The binder covers a surface made largely of loops, together with a short helical stretch, on an oxidoreductase molybdopterin-binding domain-containing protein from Maricaulaceae. Aromatic and aliphatic side chains lie there among glycines and acidic residues.

Target sequence: MTTIRNALLAALAAFWLAACGGPPADVEIDGPVILTVAGAGLPSEEPPAYEGLYAAYGIETGQARAFTRRDLASLRWRQIRTDFPAGGAQRVFEGPRLSDVLGEAGLADRAVVLTAFDGYQAEVEADLIARHEPILALRADGEPLATGGLGPLMLVWPRGERGALAGMSDDLWPWGIFAISPGEAPDAAQE

Starting minibinder, 64 residues: SLPDGPFPIRKQIISFIARLARAPLTEESLKSFRKEFKEIAAQFEDEDDVEEFKKLTEAIIEAQ

Folding the sequences together gives this model.
């Protein structure tokens, strides 16, 4: 029964490769949707997660792009070394740029609202995103961000790396994010 | 701005909502969620905030 033993060994090898970081190339995505981008110009057929929350927060999901952890892991990741909370210990955060996630969803070059599970919302202007390239962090200091901690997703800015952001408050650093939607603020020259 | 309230309350709310919004709702799981709701709600100082948390919790349950 050599074929059965080879299949078992291949399954164990695939499991071990998945545990070493980013998604294995040959593993079917099996994780849940963790992020929904509403008002998407490039909607997906995969349904959004967290039924019931969108209506409660006034988020329309008729045109939506859903992302699993594997979908987000397939994007190019960046690192930002910065403090959080403001003035606290430095950590190395990791994840895709917000601009790249928005590009995948067809919602680039506009203000967006990021919504946390508890209803906290941060509106972020298009010009600020373009200037500073914040990330949607999924990891800090080599560990996944847990739901019930700062995860599954946190918006992180290069405050520790850029003098223009020195003294930036945490108001635009939502954590516990599950949704992004179009913002209503106009794109003004001096916002 | 810095929160003067404890981060543990916000983390508890987020954990509760995320689990409730995804969990299969059985008689047993609802009993557990109701117990946890009361424990979290007891930490609020404002009854209007308790009522909003309750309404959100009920809306999530009804959507499933």
């Amino acid at each position: 029964m050599t074929t059965i033993r080879n299949a078992l060994l291949a399954a164990l090898a695939a499991f071990w490769l998945a545990a070493c970081g980013g998604p294995p190339a040959d593993v079917e995505i099996d994780g849940p949707v963790i992020l929904t981008v509403a008002g998407a110009g490039l909607p997906s057929e995969e349904p959004p997660a967290y039924e019931g929350l969108y209506a409660a927060y006034g988020i329309e999901t008729g045109q939506a792009r859903a992302f699993t952890r594997r979908d987000l892991a397939s994007l190019r990741w960046r690192q930002i070394r910065t403090d959080f909370p403001a003035g606290g210990a430095q950590r190395v955060f990791e994840g895709p740029r917000l601009s790249d996630v928005l590009g995948e969803a067809g919602l680039a070059d506009r203000a967006v609202v990021l919504t946390a599970f508890d209803g906290y919302q941060a509106e972020v202007e298009a010009d600020l995103i373009a200037r500073h390239e914040p990330i949607l962090a999924l990891r800090a200091d080599g560990e996944p961000l847990a739901t019930g901690g700062l995860g599954p997703l946190m918006l992180v800015w290069p405050r520790g790396e850029r003098g223009a952001l020195a003294g930036m408050s945490d108001d635009l650093w939502p954590w516990g994010i599950f949704a992004i939607s179009p913002g209503e603020a106009p794109d003004a020259a001096q916002e | 701005s810095l929160p003067d309230g404890p981060f543990p309350i916000r983390k508890q709310i987020i954990s509760f909502i995320a689990r409730l919004a995804r969990a299969p709702l059985t008689e047993e799981s609802l009993k557990s969620f109701r117990k946890e709701f009361k424990e979290i709600a007891a930490q609020f100082e404002d009854e209007d905030d308790v009522e909003e948390f309750k309404k959100l919790t009920e809306a999530i349950i009804e959507a499933q």

Helix 1 of the binder runs from target Trp175, past Asp118 and Phe117, to Tyr50, while helix 3 meets target Leu53 and Tyr57. All structures here are computed, and each effect on binding is a judgement drawn from a model's assessment of the predicted interface, not a measurement.

## Variant 1: Ala21Pro

Binder Ala21, which rests against target Tyr50 from helix 1, becomes proline. The substitution is predicted to diminish binding, so the starting design remains the current lead. Proline still meets Tyr50, but the binder shifts on the target, possibly because a residue with no amide hydrogen distorts the helix.

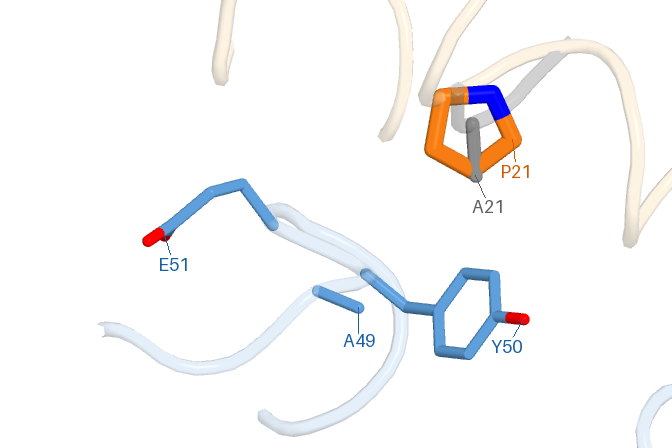
Ala21Pro near target Ala49, Tyr50 and Glu51, with the old binder overlaid on the new pose, the old side chain gray, the new one orange and target residues blue. Throughout, dashed lines are the polar contacts of just the one model drawn; only those that persist from model to model count as bonds in the text.

## Variant 2: Ile17Phe

Phenylalanine replaces Ile17, a helix 1 residue lying against target Leu53 and Phe117. Predicted affinity is essentially unchanged, and isoleucine stays. The ring keeps Leu53 but exchanges Phe117 for target Asp118, apparently an even trade.

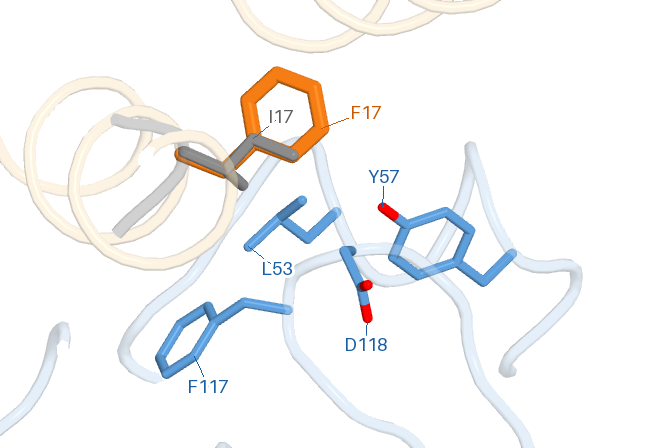
Ile17Phe with target Leu53, Tyr57, Phe117 and Asp118.

## Variant 3: Phe7Trp

Early in helix 1, Phe7 contacts target Trp175 and is enlarged to tryptophan. This variant is a better predicted binder and becomes the current lead. The new indole has no consistent target partner in this model, so the contacts do not explain the gain.

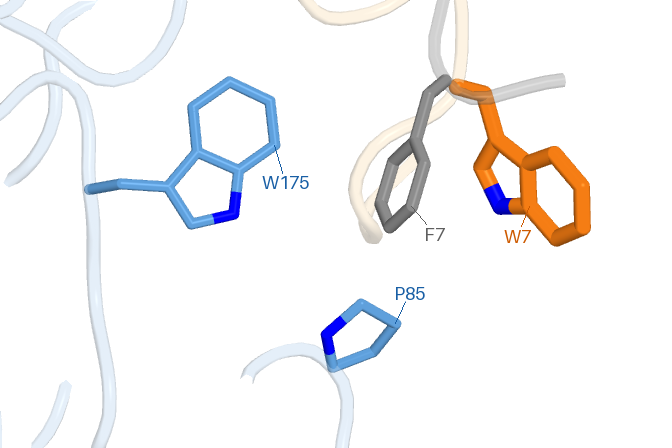
Phe7Trp with target Pro85 and Trp175.

## Variant 4: Arg22Glu

Arg22 in helix 1 lies against target Pro32 and Tyr50, hydrogen bonding to that tyrosine and to the Val33 backbone. Reversing its charge with glutamate is expected to reduce affinity, and arginine is retained. Glu22 only grazes Tyr50, suggesting that a shorter, acidic side chain is ill suited to this site.

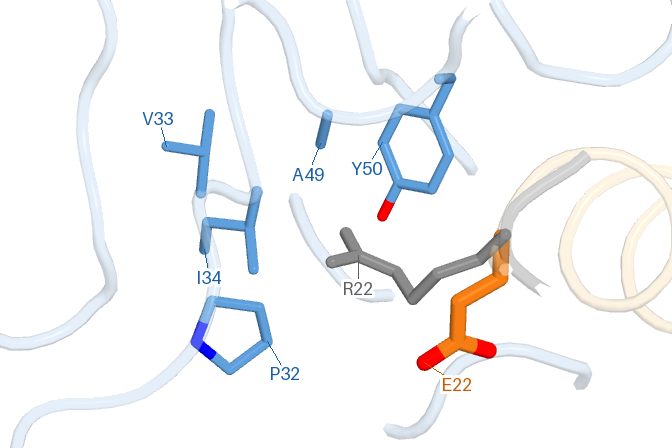
Arg22Glu with target Pro32, Val33 and Tyr50.

## Variant 5: Asp4Leu and Leu56Gln

Binder loop residue Asp4, which brushes target Tyr120, becomes leucine, while Leu56 in helix 3, which contacts target Tyr57, becomes glutamine. Predicted affinity decreases, and neither is kept. Leu4 finds no stable partner, whereas Gln56 stays against Tyr57 and hydrogen bonds to it and to the target Asp118 backbone. These bonds may not repay the cost of stripping water from an amide, although either substitution could be responsible.

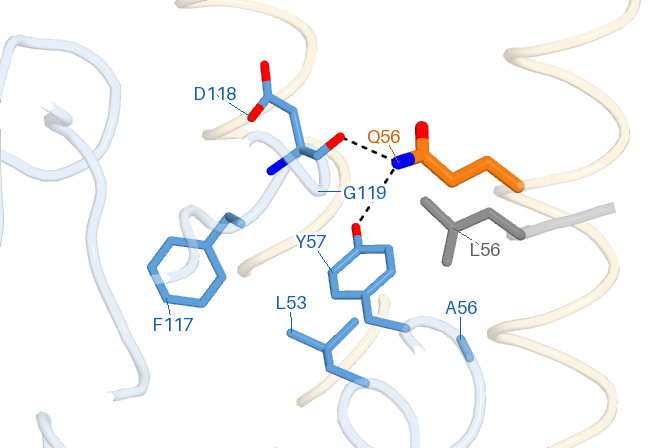
Leu56Gln with target Leu53, Tyr57 and Asp118.

## Variant 6: Ile14Leu and Arg22Trp

In helix 1, leucine replaces Ile14, which nestles among target Phe117, Asp118, Trp175 and Gly176, and tryptophan replaces Arg22 beside target Pro32, Val33 and Tyr50. The result is expected to be a much weaker binder and is set aside. The model cannot place it reliably on the target. Altered branching at position 14, a bulky neutral ring at 22, or both may be the cause.

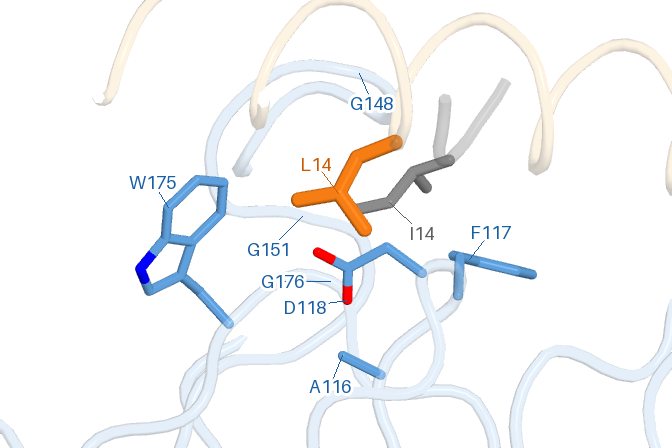
Ile14Leu with target Phe117, Asp118, Trp175 and Gly176.

## Variant 7: Ile17Tyr

Binder Ile17, still against target Leu53 and Phe117, now becomes tyrosine. Predicted binding holds about level, leaving the current lead in place. Tyr17 keeps both partners and adds target Asp118, while the backbone of binder Ser1 gains a hydrogen bond to target Asp171. As with phenylalanine, the site seems to accept a ring without rewarding it.

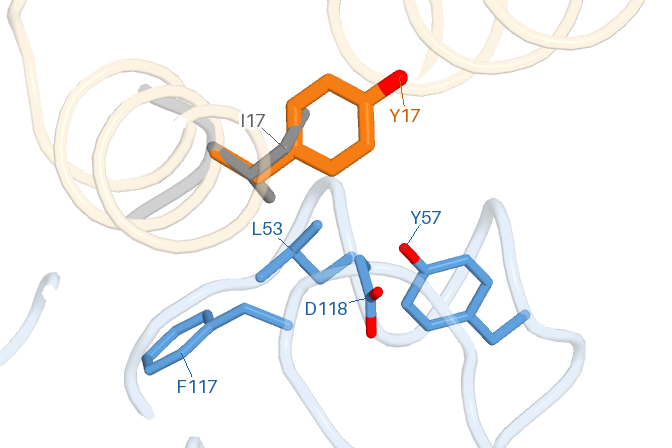
Ile17Tyr with target Leu53, Tyr57, Phe117 and Asp118.

## Variant 8: Ala18Glu

Glutamate takes the place of Ala18, whose methyl group meets target Phe117 from helix 1. The variant is a poorer predicted binder and is dropped. Glu18 contacts target Tyr50, Phe117 and Thr147 and hydrogen bonds to the tyrosine, but binder Ile13 loses target Asp118. Fitting a larger, charged group against this aromatic surface probably costs more than the new contacts return.

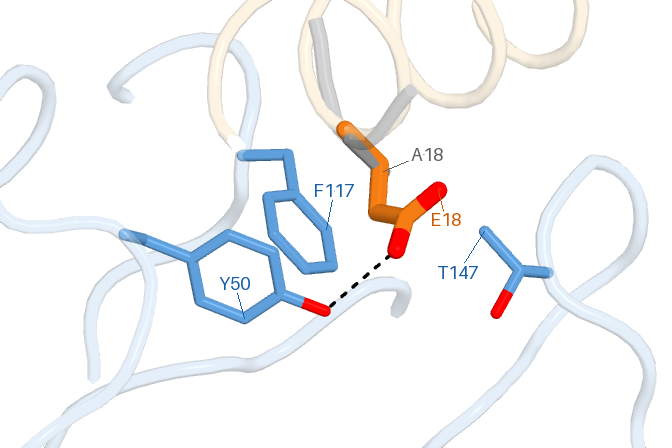
Ala18Glu with target Tyr50, Phe117 and Thr147.

## Variant 9: Arg10Val and Arg22Leu

Two helix 1 arginines become aliphatic: Arg10, which forms a salt bridge with target Asp118 and leans on Trp175, and Arg22, the partner of target Pro32, Val33 and Tyr50. Predicted affinity decreases sharply, so both arginines stay. No dependable binding mode emerges. The loss of charged anchors near both ends of the helix is a plausible cause, but their shares cannot be separated here.

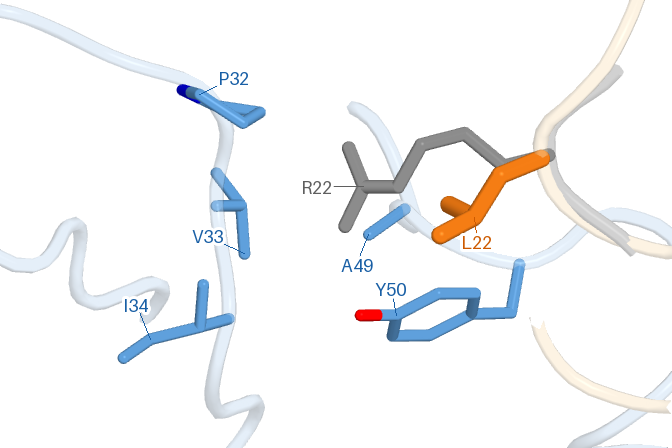
Arg22Leu, with the variant overlaid on the earlier design's pose, near target Pro32, Val33 and Tyr50.

## Variant 10: Pro6Lys

Pro6, in the loop before helix 1, sits against target Trp175. With lysine there, the design is expected to be a weaker binder, and proline is kept. Lys6 makes no lasting target contact. The proline ring may supply both a nonpolar face for the indole and rigidity for the loop.

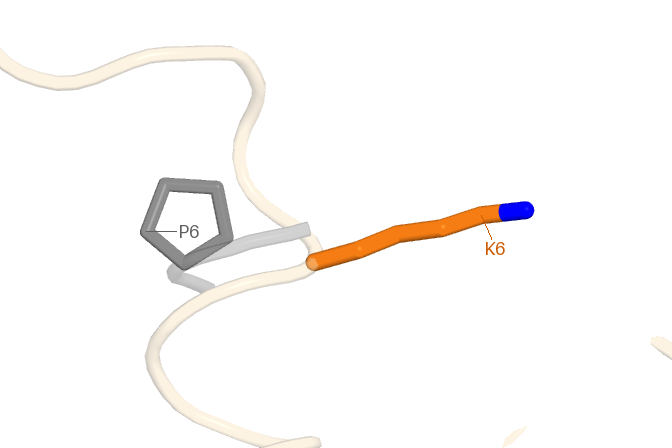
Pro6Lys, with the old binder overlaid on the new pose and no target residue close enough to draw.

## Variant 11: Ser15Glu

Ser15 of helix 1, in glancing contact with target Gly148, becomes glutamate. The substitution is predicted to diminish binding and is not adopted. Glu15 only skims target Thr147 and Gly148, perhaps bringing a long, charged side chain near the loop without compensating packing.

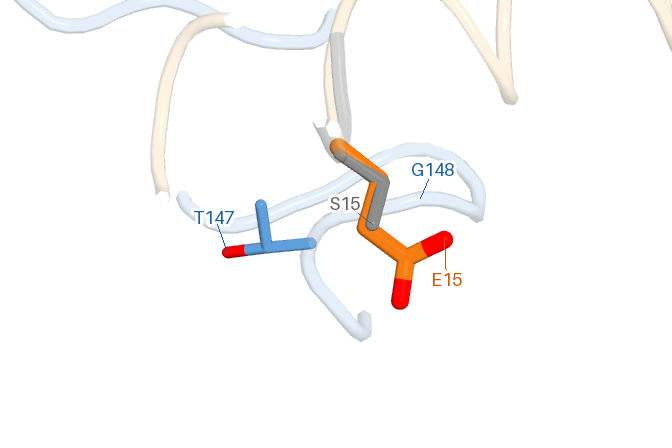
Ser15Glu with target Thr147 and Gly148.

## Variant 12: Phe44Met and Gln64His

Methionine replaces Phe44, a binder loop residue with no regular target contact, and histidine replaces the terminal Gln64, which just reaches target Glu51. Together they are expected to enhance affinity, and both join Trp7 in the current lead. His64 settles against Glu51, Met44 still lacks a partner, and binder Ile13 loses target Asp118. The fuller terminal contact may help, but an effect of Met44 on the fold cannot be excluded.

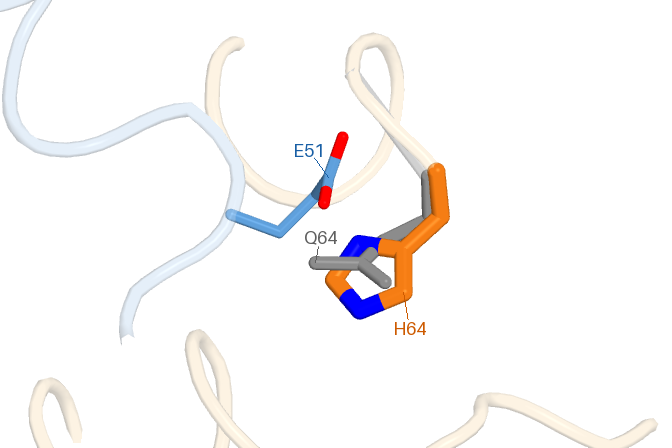
Gln64His with target Glu51.

## Variant 13: Ser1Gly and Arg22Leu

Binder Ser1, which has no settled target contact, becomes glycine, and Arg22, beside target Pro32, Val33 and Tyr50, becomes leucine. This is a far poorer predicted binder, and the current lead stands. Leu22 retains only Tyr50, the binder moves, and its Ala21 loses both a backbone hydrogen bond with target Glu51 and contact with target Leu53. Removal of the arginine is the likelier cause, though it is not isolated.

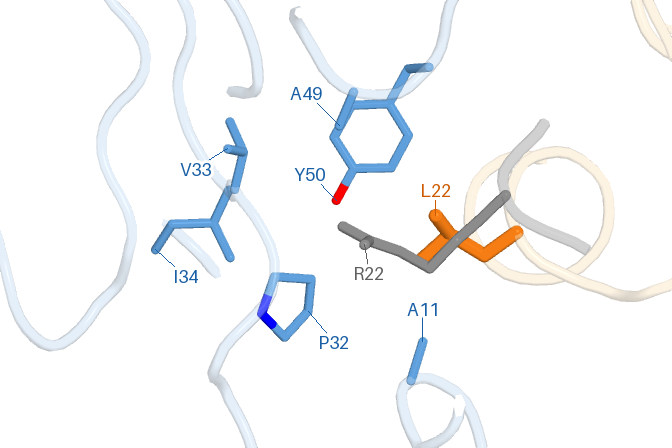
Arg22Leu with target Pro32, Val33 and Tyr50.

## Variant 14: Gly5Gln

Gly5, in the binder's opening loop, has no persistent target partner. Glutamine here is predicted to boost binding and enters the current lead. Gln5 also lacks a partner, but binder Pro3 now rests on target Asp118 and Tyr120, while binder Ile14 loses target Gly176. The benefit may be indirect, with the replacement of a flexible glycine favoring a loop shape that presents Pro3.

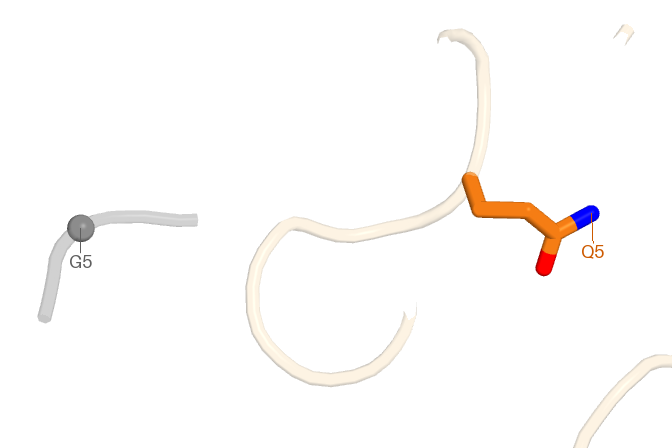
Gly5Gln, with the old binder overlaid on the new pose and no target residue near enough to show.

## Variant 15: Ser15Asp

Aspartate replaces binder Ser15, which in the current lead lightly touches target Thr147 and Gly148. Predicted affinity hardly moves, and serine stays. Asp15 fits against Gly148. The contrast with glutamate suggests that length matters more than charge alone, although the two were tested in different backgrounds.

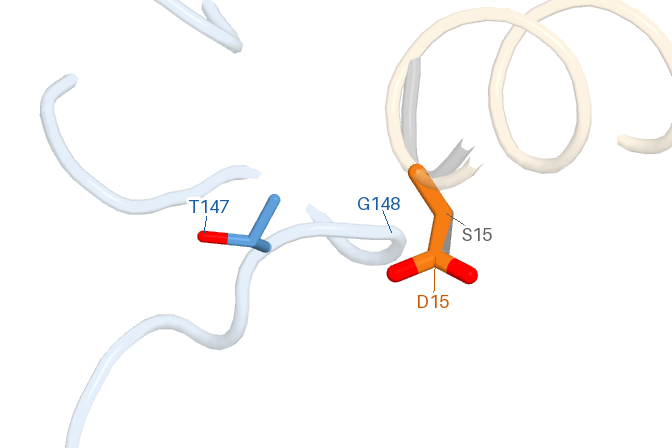
Ser15Asp with target Thr147 and Gly148.

## Variant 16: Arg22Lys

Binder Arg22, with its contact to target Pro32 and hydrogen bonds to Val33 and Tyr50, becomes lysine. The variant is expected to bind about as well as the current lead, which is retained. Lys22 lies against Tyr50 without those hydrogen bonds, implying that a long, positively charged side chain may matter more than the particular bonds.

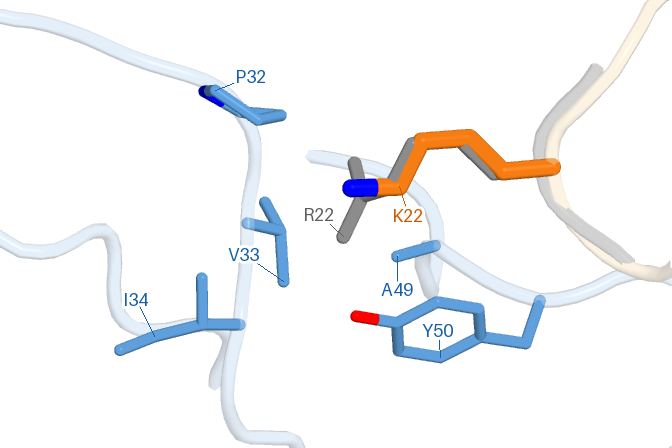
Arg22Lys with target Pro32, Val33 and Tyr50.

## What the predictions favor

The best design overall is variant 14, which carries Gly5Gln, Phe7Trp, Phe44Met and Gln64His. It is a far better predicted binder than the starting design, and its interface is modelled with confidence.

Final sequence: SLPDQPWPIRKQIISFIARLARAPLTEESLKSFRKEFKEIAAQMEDEDDVEEFKKLTEAIIEAH

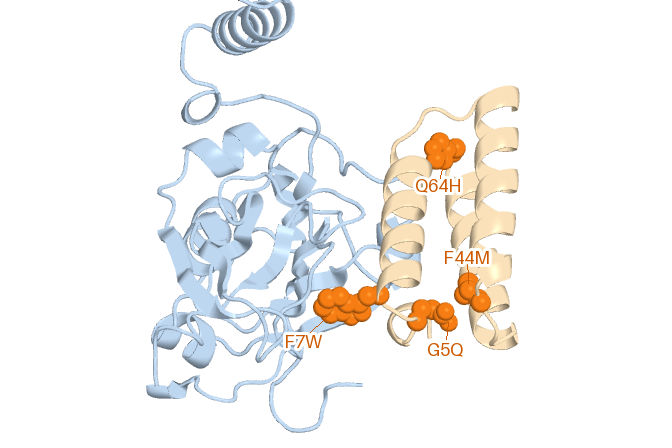
The whole final complex, with the target pale blue, the binder pale orange and side chains that differ from the start as orange spheres.

The predictions favor a helix 1 with a nonpolar middle and positively charged flanks. Binder Ile14, Ile17 and Ala18 cover target Phe117, and position 17 also accepts aromatic rings. On one flank, binder Arg10 pairs with target Asp118, and binder Lys11 lies along target Gly148, Gly149 and Trp175. On the other, binder Ala21 and an arginine or lysine at position 22 meet target Tyr50. Helix 3 extends the nonpolar face, with Leu56 on target Tyr57 and Ile60 on target Leu53. Support for binder Arg10, Ile14 and Leu56 comes from contacts and paired substitutions, and that for Lys11 and Ile60 from contacts alone.

At the margins, the models favor binder Gln5, Pro6 and Trp7, the last of which reaches target Phe84 and Trp175 in the final complex. They also favor the pair of Met44 and His64, with the histidine against target Glu51. They disfavor proline at binder position 21, lysine at 6, and glutamate at 15, 18 or 22. Every variant lacking a positive charge at position 22 is a poorer predicted binder, and added hydrogen bonds do not rescue the variants that put polar side chains on the nonpolar face.